# Fitting a minibinder to a cupin surface

A tryptophan lies on a strand of our target, a cupin domain-containing protein from Actinomycetes, offering its broad ring to a 73-residue minibinder. Every structure and change in binding described here is computed, not measured.

Target sequence: MQITRSTLTTVKGPRDWFTGDVWIDAVAAAPPPSRVSANLVHFTPGARTHWHRHPLSQTVFVTEGVGLCQRRGGPVEVIRPGDRVLFEADEEHWHGAAPDRLMVHLAINEGDADHDVVHWLSPVTDEEYAAAPATS

Starting binder: MIRSVYIINFDKSPKTPDLPDGLNVILSDDDGEVDYAVYNVDEDGVRVSLTEEQVEEIAEEYRALGAKVFVSR

Modelled complex:
Amino acid sequence: MQITRSTLTTVKGPRDWFTGDVWIDAVAAAPPPSRVSANLVHFTPGARTHWHRHPLSQTVFVTEGVGLCQRRGGPVEVIRPGDRVLFEADEEHWHGAAPDRLMVHLAINEGDADHDVVHWLSPVTDEEYAAAPATS
Amino acid sequence: MIRSVYIINFDKSPKTPDLPDGLNVILSDDDGEVDYAVYNVDEDGVRVSLTEEQVEEIAEEYRALGAKVFVSR
């Protein structure tokens, strides 16, 4: 049994993976042979991931604020505290905060046998981001 | 009570149409239901950047109250 008290380790999300200001708290990084990780991700207003995909799946659970997500070829969806999103294996997607709200979510990721977790793609452009229907 | 404080330097961007370019502070409470943006307003009512001194004062005040402070500059 290992207990981490008080403050989790926090790092700034890199510009190669995020647009806008994002912070990542490490929640779980299970020791080998486990390939599970979990992070609490803080998105400031307008901030979002780049387009990306996972060789396995990603689960996102919203804890705070108002978020947006979209799979390639689908509509932008609004997500709120208590909502769970399952992004399926190889499904291109993005997620982030609404234009006028912050968003915080837990992300649960799984690495495959080759230790691949995520494949980062292009940034989500301001045009793509603003293409949300009147979902607010 | 305010639980998190986000210090952001917005580059000119369509991220939020009502927040000014430059330094902003986002405050969120421990329920996660409400977030507040803090900025200055000029003589013409236009929303403008906070100063570095204002940002440091806000950060110190809320840090002393136990809030976690996230900084990007």

Each trial alters the incumbent, the best binder so far, and is judged against it.

## Trial 1: S72F

Problem: Where does the S72F variant stand against the incumbent?

Solution: Behind it in predicted binding. The binder's loop residue S72 hydrogen-bonds to target K12 and D21 and rests against target W23. With phenylalanine, no reliable pose emerges. The ring cannot make those bonds and may be too bulky here.

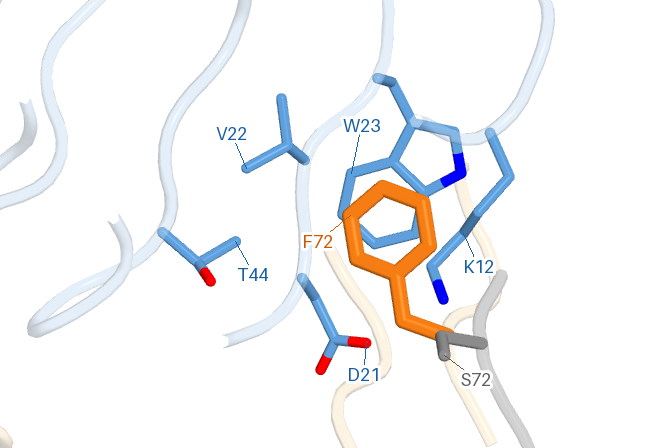
S72F laid onto the earlier pose near target K12, D21 and W23, with the old side chain gray, the new orange and target residues blue. These views use one predicted model apiece and draw its polar contacts as dashes; the text follows the consensus of the predictions, so the two can differ.

## Trial 2: Y6L

Problem: Were the binder to carry Y6L, how would it fare?

Solution: Likely far worse. Y6, on the binder's first strand, lies against target W23, H42, T44 and L102 and hydrogen-bonds to H42. The leucine variant cannot be placed with confidence, suggesting that greasiness alone cannot replace a flat ring and its hydroxyl.

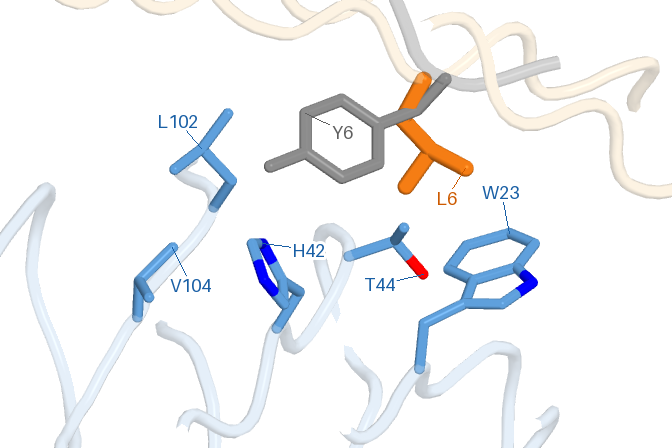
Y6L laid onto the earlier pose near target W23, H42, T44 and L102.

## Trial 3: S72N

Problem: Does S72N reduce affinity for the target?

Solution: No, predicted affinity seems steady. Asparagine still meets target K12, D21 and W23, keeping the hydrogen bond to D21 but not to K12, while binder I8 loses touch with D21. A modest polar group apparently fits, but the incumbent stays.

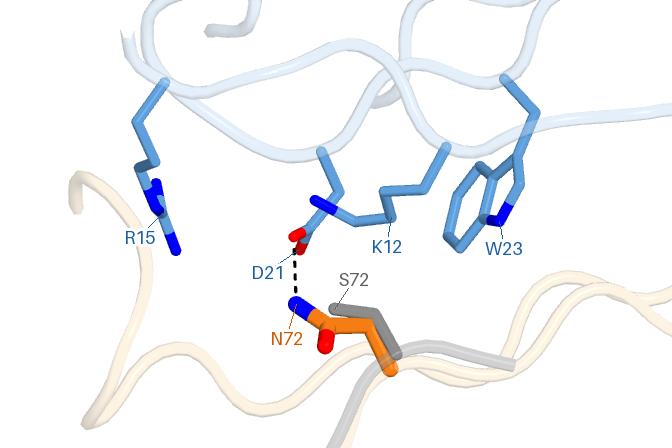
S72N beside target K12, R15, D21 and W23.

## Trial 4: K12D, T16V, D35E, V71S

Problem: Where do K12D, T16V, D35E and V71S together place the binder?

Solution: Ahead, by prediction, and all four carry forward. Binder D12, in a loop, gains a backbone hydrogen bond to target R15. Binder V16 keeps target P45 and trades P99 for D100. On the binder's third strand, the longer E35 preserves aspartate's salt bridge to target R101 and hydrogen bond to the target L102 backbone. Position 71 still only grazes target W23. No single substitution can claim the gain.

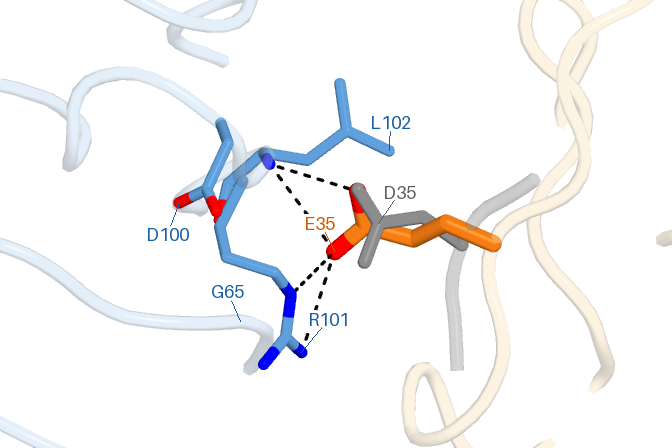
D35E beside target G65, D100, R101 and L102.

## Trial 5: P14V, A37P, E61K

Problem: How would a binder carrying P14V, A37P and E61K fare?

Solution: Likely worse. The binder's loop position 14 keeps target G46 and shifts from G20 to T19. Positions 37 and 61 make no lasting target contact, yet binder I26 loses target L102 and binder E35 no longer nestles against target R101. Proline, which lacks a backbone NH, may disturb the strand carrying E35.

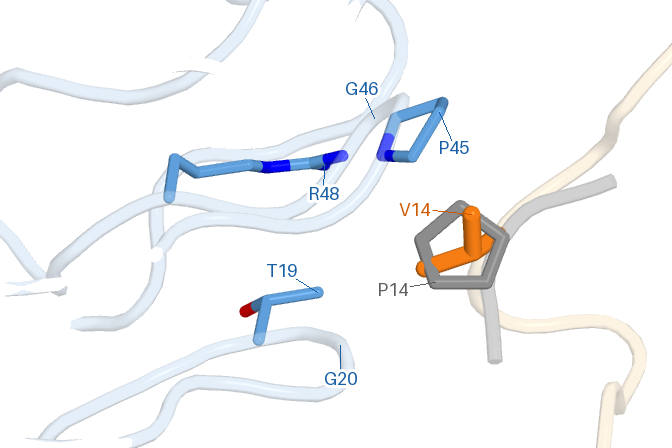
P14V beside target T19, G20 and G46.

## Trial 6: P14V, V34T, S49A

Problem: Do P14V, V34T and S49A reduce affinity?

Solution: No, predicted affinity rises, and this becomes the incumbent. Binder V14 again meets target T19 and G46, while positions 34 and 49 stay off the target. Binder P17 now reaches target P99 and D100, and binder E33 gains a backbone hydrogen bond to target R101. Since P14V appears in both outcomes, its companions probably make the difference.

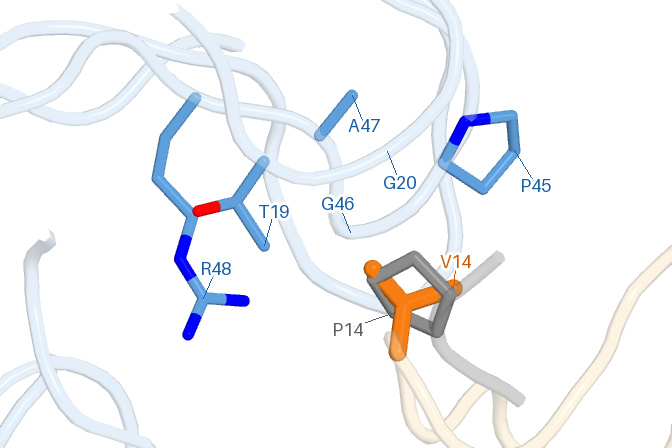
P14V beside target T19, G46 and R48.

## Trial 7: Y6Q, S28A, F70H

Problem: Where does the variant with Y6Q, S28A and F70H stand?

Solution: Far behind in predicted binding, with no dependable pose. In the incumbent, F70, on the binder's sixth strand, covers target T10, W23 and H42, Y6 bonds to H42, and S28 merely brushes target E64 and L102. Making both aromatic positions more polar plausibly spoils their fit, though the substitutions cannot be separated.

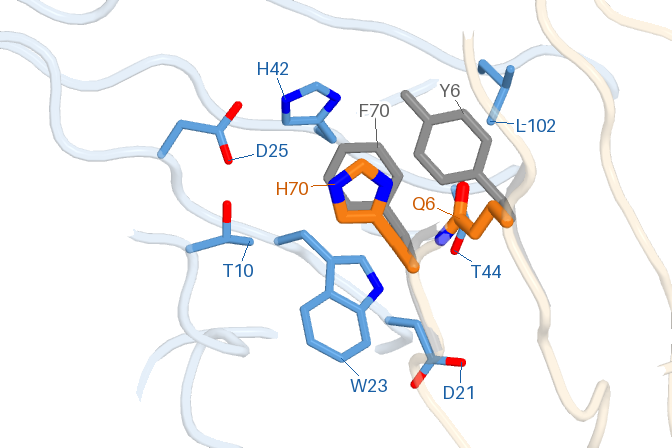
Y6Q and F70H laid onto the earlier pose near target T10, W23 and H42.

## Trial 8: V14P, F70E

Problem: Were the binder to carry V14P and F70E, how would it fare?

Solution: Likely far worse, and its placement is uncertain. Binder V14 touches target T19 and G46, but earlier designs accommodate proline there. Suspicion therefore falls on F70E, which swaps a ring against target W23 for a negative charge near target D25.

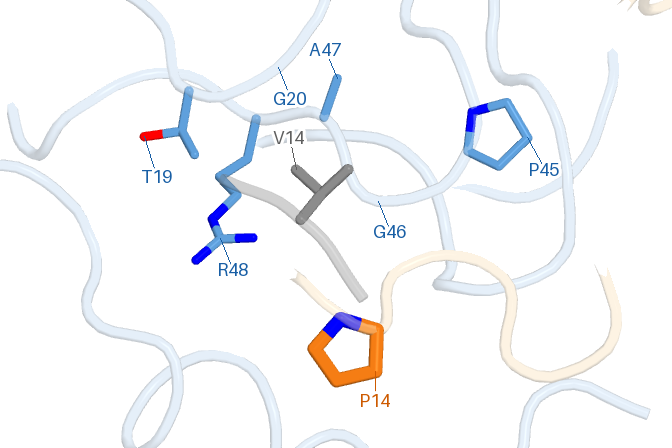
V14P laid onto the earlier pose near target T19, G20 and G46.

## Trial 9: N9G, K68R, F70T

Problem: Do N9G, K68R and F70T reduce affinity?

Solution: Yes, predicted affinity falls sharply, and no convincing pose remains. In the incumbent, N9 skims target D21, while K68 hydrogen-bonds to target T10 and forms a salt bridge with target D25. Arginine keeps that charge, so the likelier causes are threonine's poor coverage of target W23 or glycine loosening the binder's first strand.

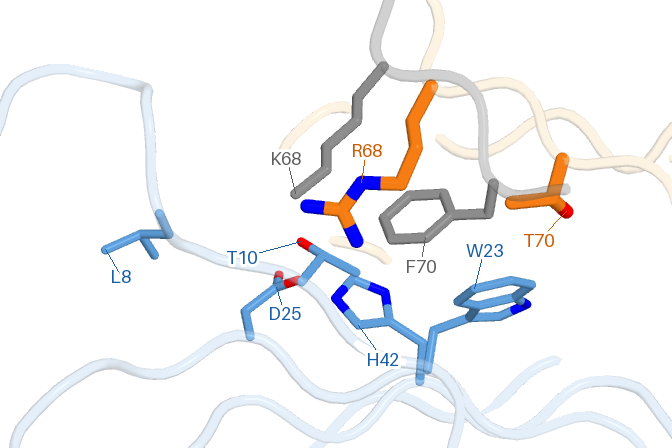
K68R and F70T laid onto the earlier pose near target T10, W23 and D25.

## Trial 10: I26V, E33L, K68V, S72F

Problem: Where do I26V, E33L, K68V and S72F leave the binder?

Solution: Far behind, by prediction, without a trustworthy pose. Binder I26, on the second strand, leans on target P45 and L102, and valine is shorter. Binder E33 bonds to target R101 through its backbone, which leucine could in principle retain. K68V removes the charge facing target D25, and S72F is already unfavorable alone. Several costs may add up.

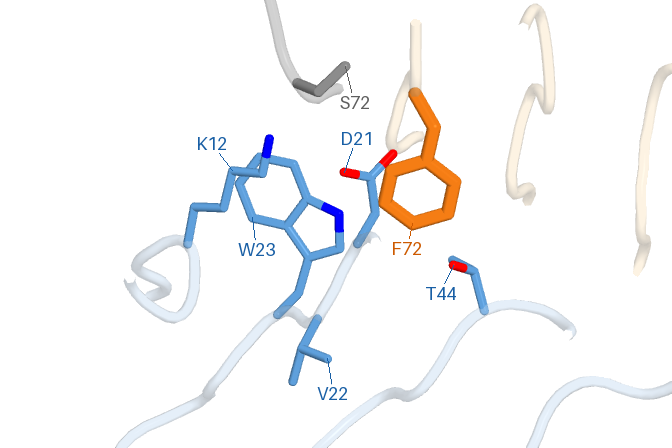
S72F laid onto the earlier pose near target K12, D21 and W23.

## Trial 11: Y6F, S13P, E33N

Problem: How would the binder fare with Y6F, S13P and E33N?

Solution: Likely far worse. Binder F6 lies against target W23, H42, T44 and L102 but lacks the hydrogen bond to H42. Binder N33 loses the backbone bond to target R101, and P13, like serine, only skims the target. A ring at position 6 seems enough to keep a pose. The hydroxyl may add strength, but this trial does not isolate it.

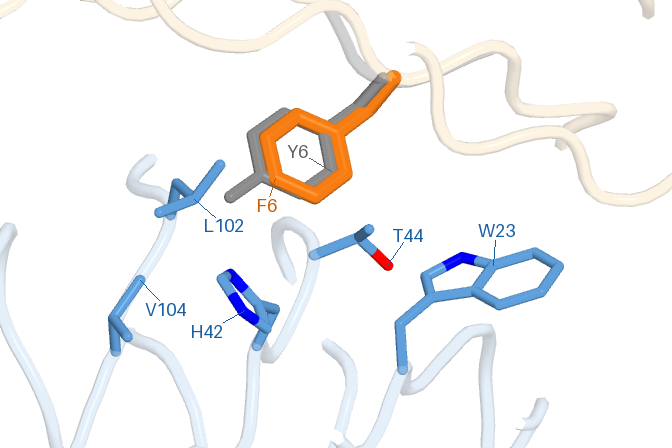
Y6F beside target W23, H42, T44 and L102.

## Trial 12: R73L

Problem: Does R73L reduce affinity?

Solution: No, predicted affinity increases, and L73 is kept. Neither arginine nor leucine at the binder's last position holds a steady target contact. Elsewhere, binder Y6 regains target W23 and binder I8 meets target D21, so the benefit may be indirect.

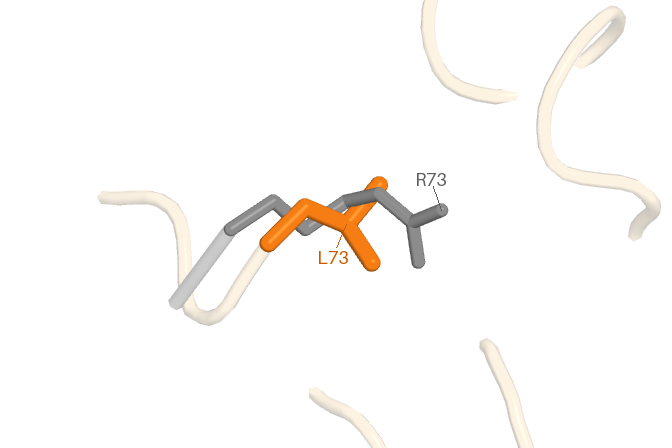
R73L, with no target residue close enough to draw.

## Trial 13: Y6A

Problem: Where does the Y6A variant stand?

Solution: Far behind in predicted binding. Alanine's methyl cannot span target W23, H42, T44 and L102 or hydrogen-bond to H42, and the pose becomes unreliable. As with leucine, losing the tyrosine alone is enough, which suggests it is an anchor.

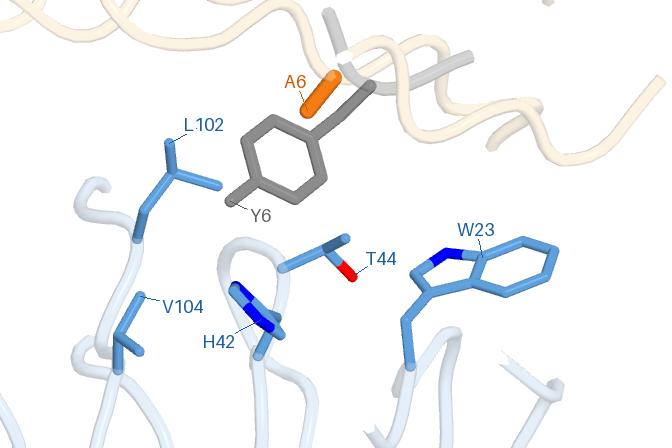
Y6A near target W23, H42, T44 and L102.

## Trial 14: V46E, V55A

Problem: Were the binder to carry V46E and V55A, how would it fare?

Solution: Likely better, and both join the incumbent. Binder positions 46, on a strand, and 55, in the helix, have no lasting target contact before or after. Binder Y6 even loses touch with target T44, so the contacts do not explain the gain.

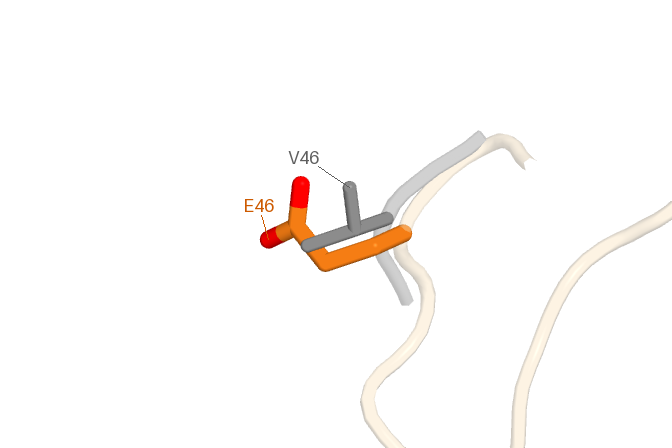
V46E, with no target residue close enough to draw.

## Trial 15: Y6L, S28D, K68E

Problem: Do Y6L, S28D and K68E reduce affinity?

Solution: Yes, predicted affinity drops steeply, with no credible pose. Y6L is already costly alone. K68E also turns the salt-bridge partner of target D25 into an acid, and S28D puts another acid near target E64. Repulsion may compound the loss of the ring.

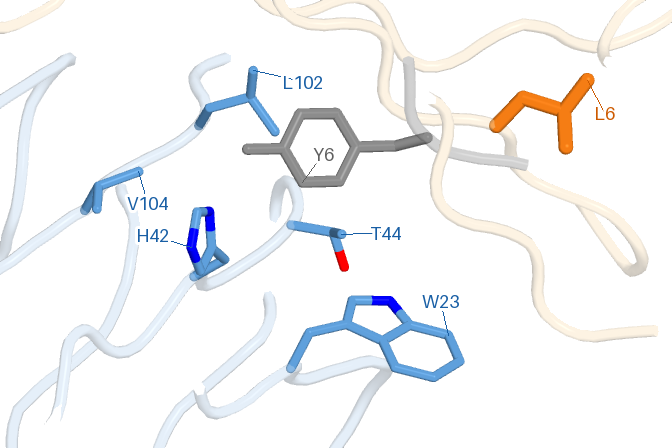
Y6L laid onto the earlier pose near target W23, H42 and L102.

## Trial 16: E35Y

Problem: Where does the E35Y variant stand?

Solution: Far behind, by prediction. Tyrosine still touches target R101 but loses the salt bridge, the contact with target L102 and the hydrogen bond to its backbone. Binder I26 also slips off target P45. This spot appears to need a carboxylate, which can both pair with arginine and accept a backbone hydrogen bond.

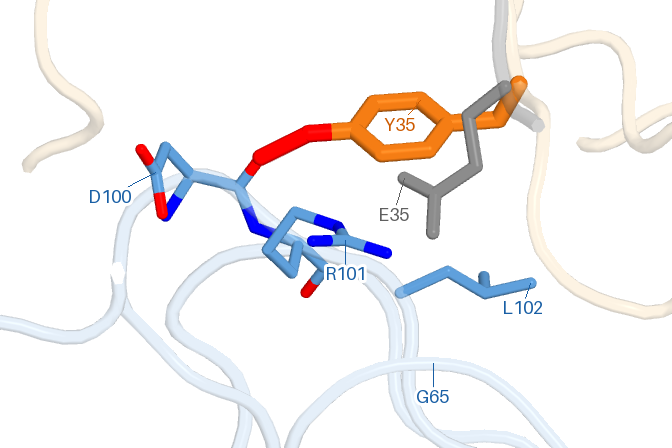
E35Y beside target D100, R101 and L102.

## Trial 17: E35L, S72L

Problem: How would a binder with E35L and S72L fare?

Solution: Likely far worse. Binder L35 meets target P45 and L102 but forfeits the salt bridge and hydrogen bond, and binder G32 loses its backbone bond to target G65. Binder L72 keeps target W23 and adds K12. Given the E35Y result, the missing acid is the likelier cause, and new nonpolar contact does not compensate.

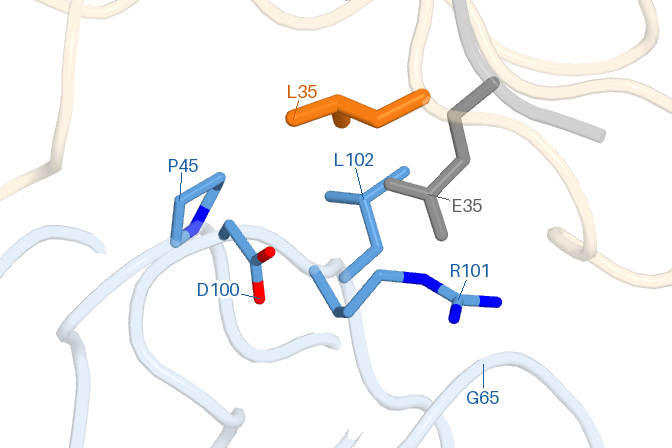
E35L beside target P45, R101 and L102.

## Trial 18: V16I, P17L, S28Y, F70L

Problem: Do V16I, P17L, S28Y and F70L reduce affinity?

Solution: Yes, predicted affinity falls greatly, and the pose is unresolved. The incumbent's V16 and P17 sit against target P45, P99 and D100, while S28 grazes target E64 and L102, so larger residues might crowd these loops. Leucine at 70 stays nonpolar but gives up the flat face against target W23 and H42. The blame cannot be apportioned.

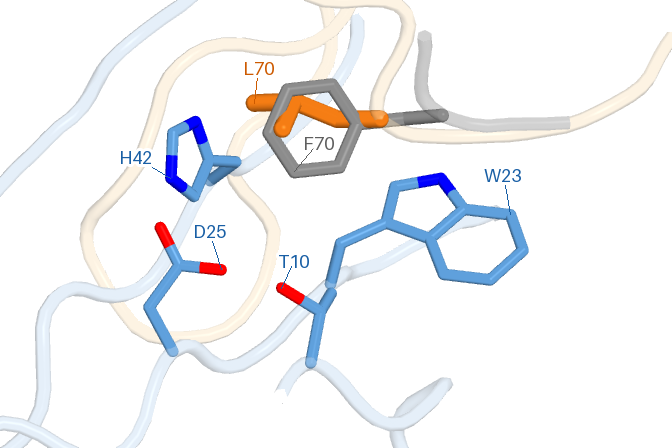
F70L laid onto the earlier pose near target T10, W23 and H42.

## Trial 19: S13H

Problem: Where does the S13H variant stand?

Solution: Behind in predicted binding, so the incumbent stays. Serine in this binder loop lightly brushes target R15, T19, G20, R48 and D126, whereas histidine brushes only T19. The smaller residue may let the loop settle closer, though such faint contacts are thin evidence.

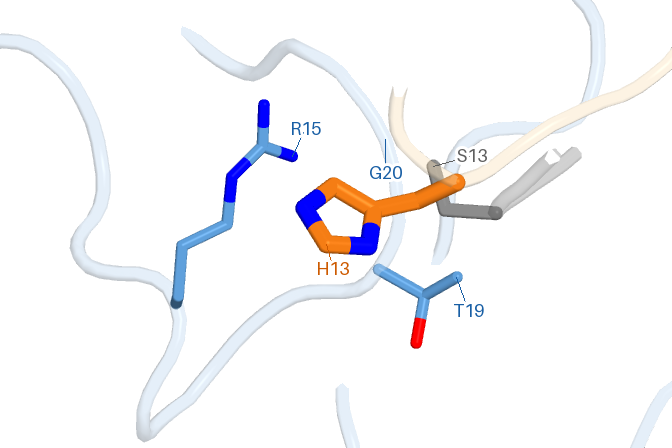
S13H beside target R15, T19 and G20.

## The resulting design

The overall best comes from trial 14. It carries K12D, P14V, T16V, V34T, D35E, V46E, S49A, V55A, V71S and R73L, has a confidently modelled interface, and is predicted to bind far better than the starting binder.

Final binder: MIRSVYIINFDDSVKVPDLPDGLNVILSDDDGETEYAVYNVDEDGERVALTEEQAEEIAEEYRALGAKVFSSL

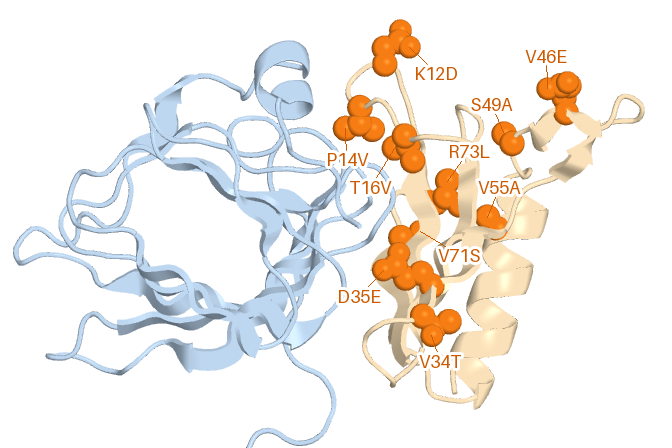
The final complex, with the target pale blue, the binder pale orange and side chains that differ from the start as orange spheres.

## What this target wants

The predictions favor aromatic rings against target W23 and H42: tyrosine at binder position 6, hydrogen-bonding to H42, and phenylalanine at 70. They also favor an acid at binder 35 for target R101 and the L102 backbone, and lysine at binder 68 for target T10 and D25. Single substitutions support positions 6 and 35, while the case for 68 and 70 rests on combinations.

Around these, the favored design sets compact nonpolar residues at binder 14, 16, 17 and 26 against the target's loops, with serine at 13 and 72, where asparagine is also tolerated at 72. Changes away from the interface can help, for reasons the contacts leave unclear. The predictions argue against removing either ring, neutralizing position 35, discarding the positive charge at 68, or placing a bulky ring at 13 or 72.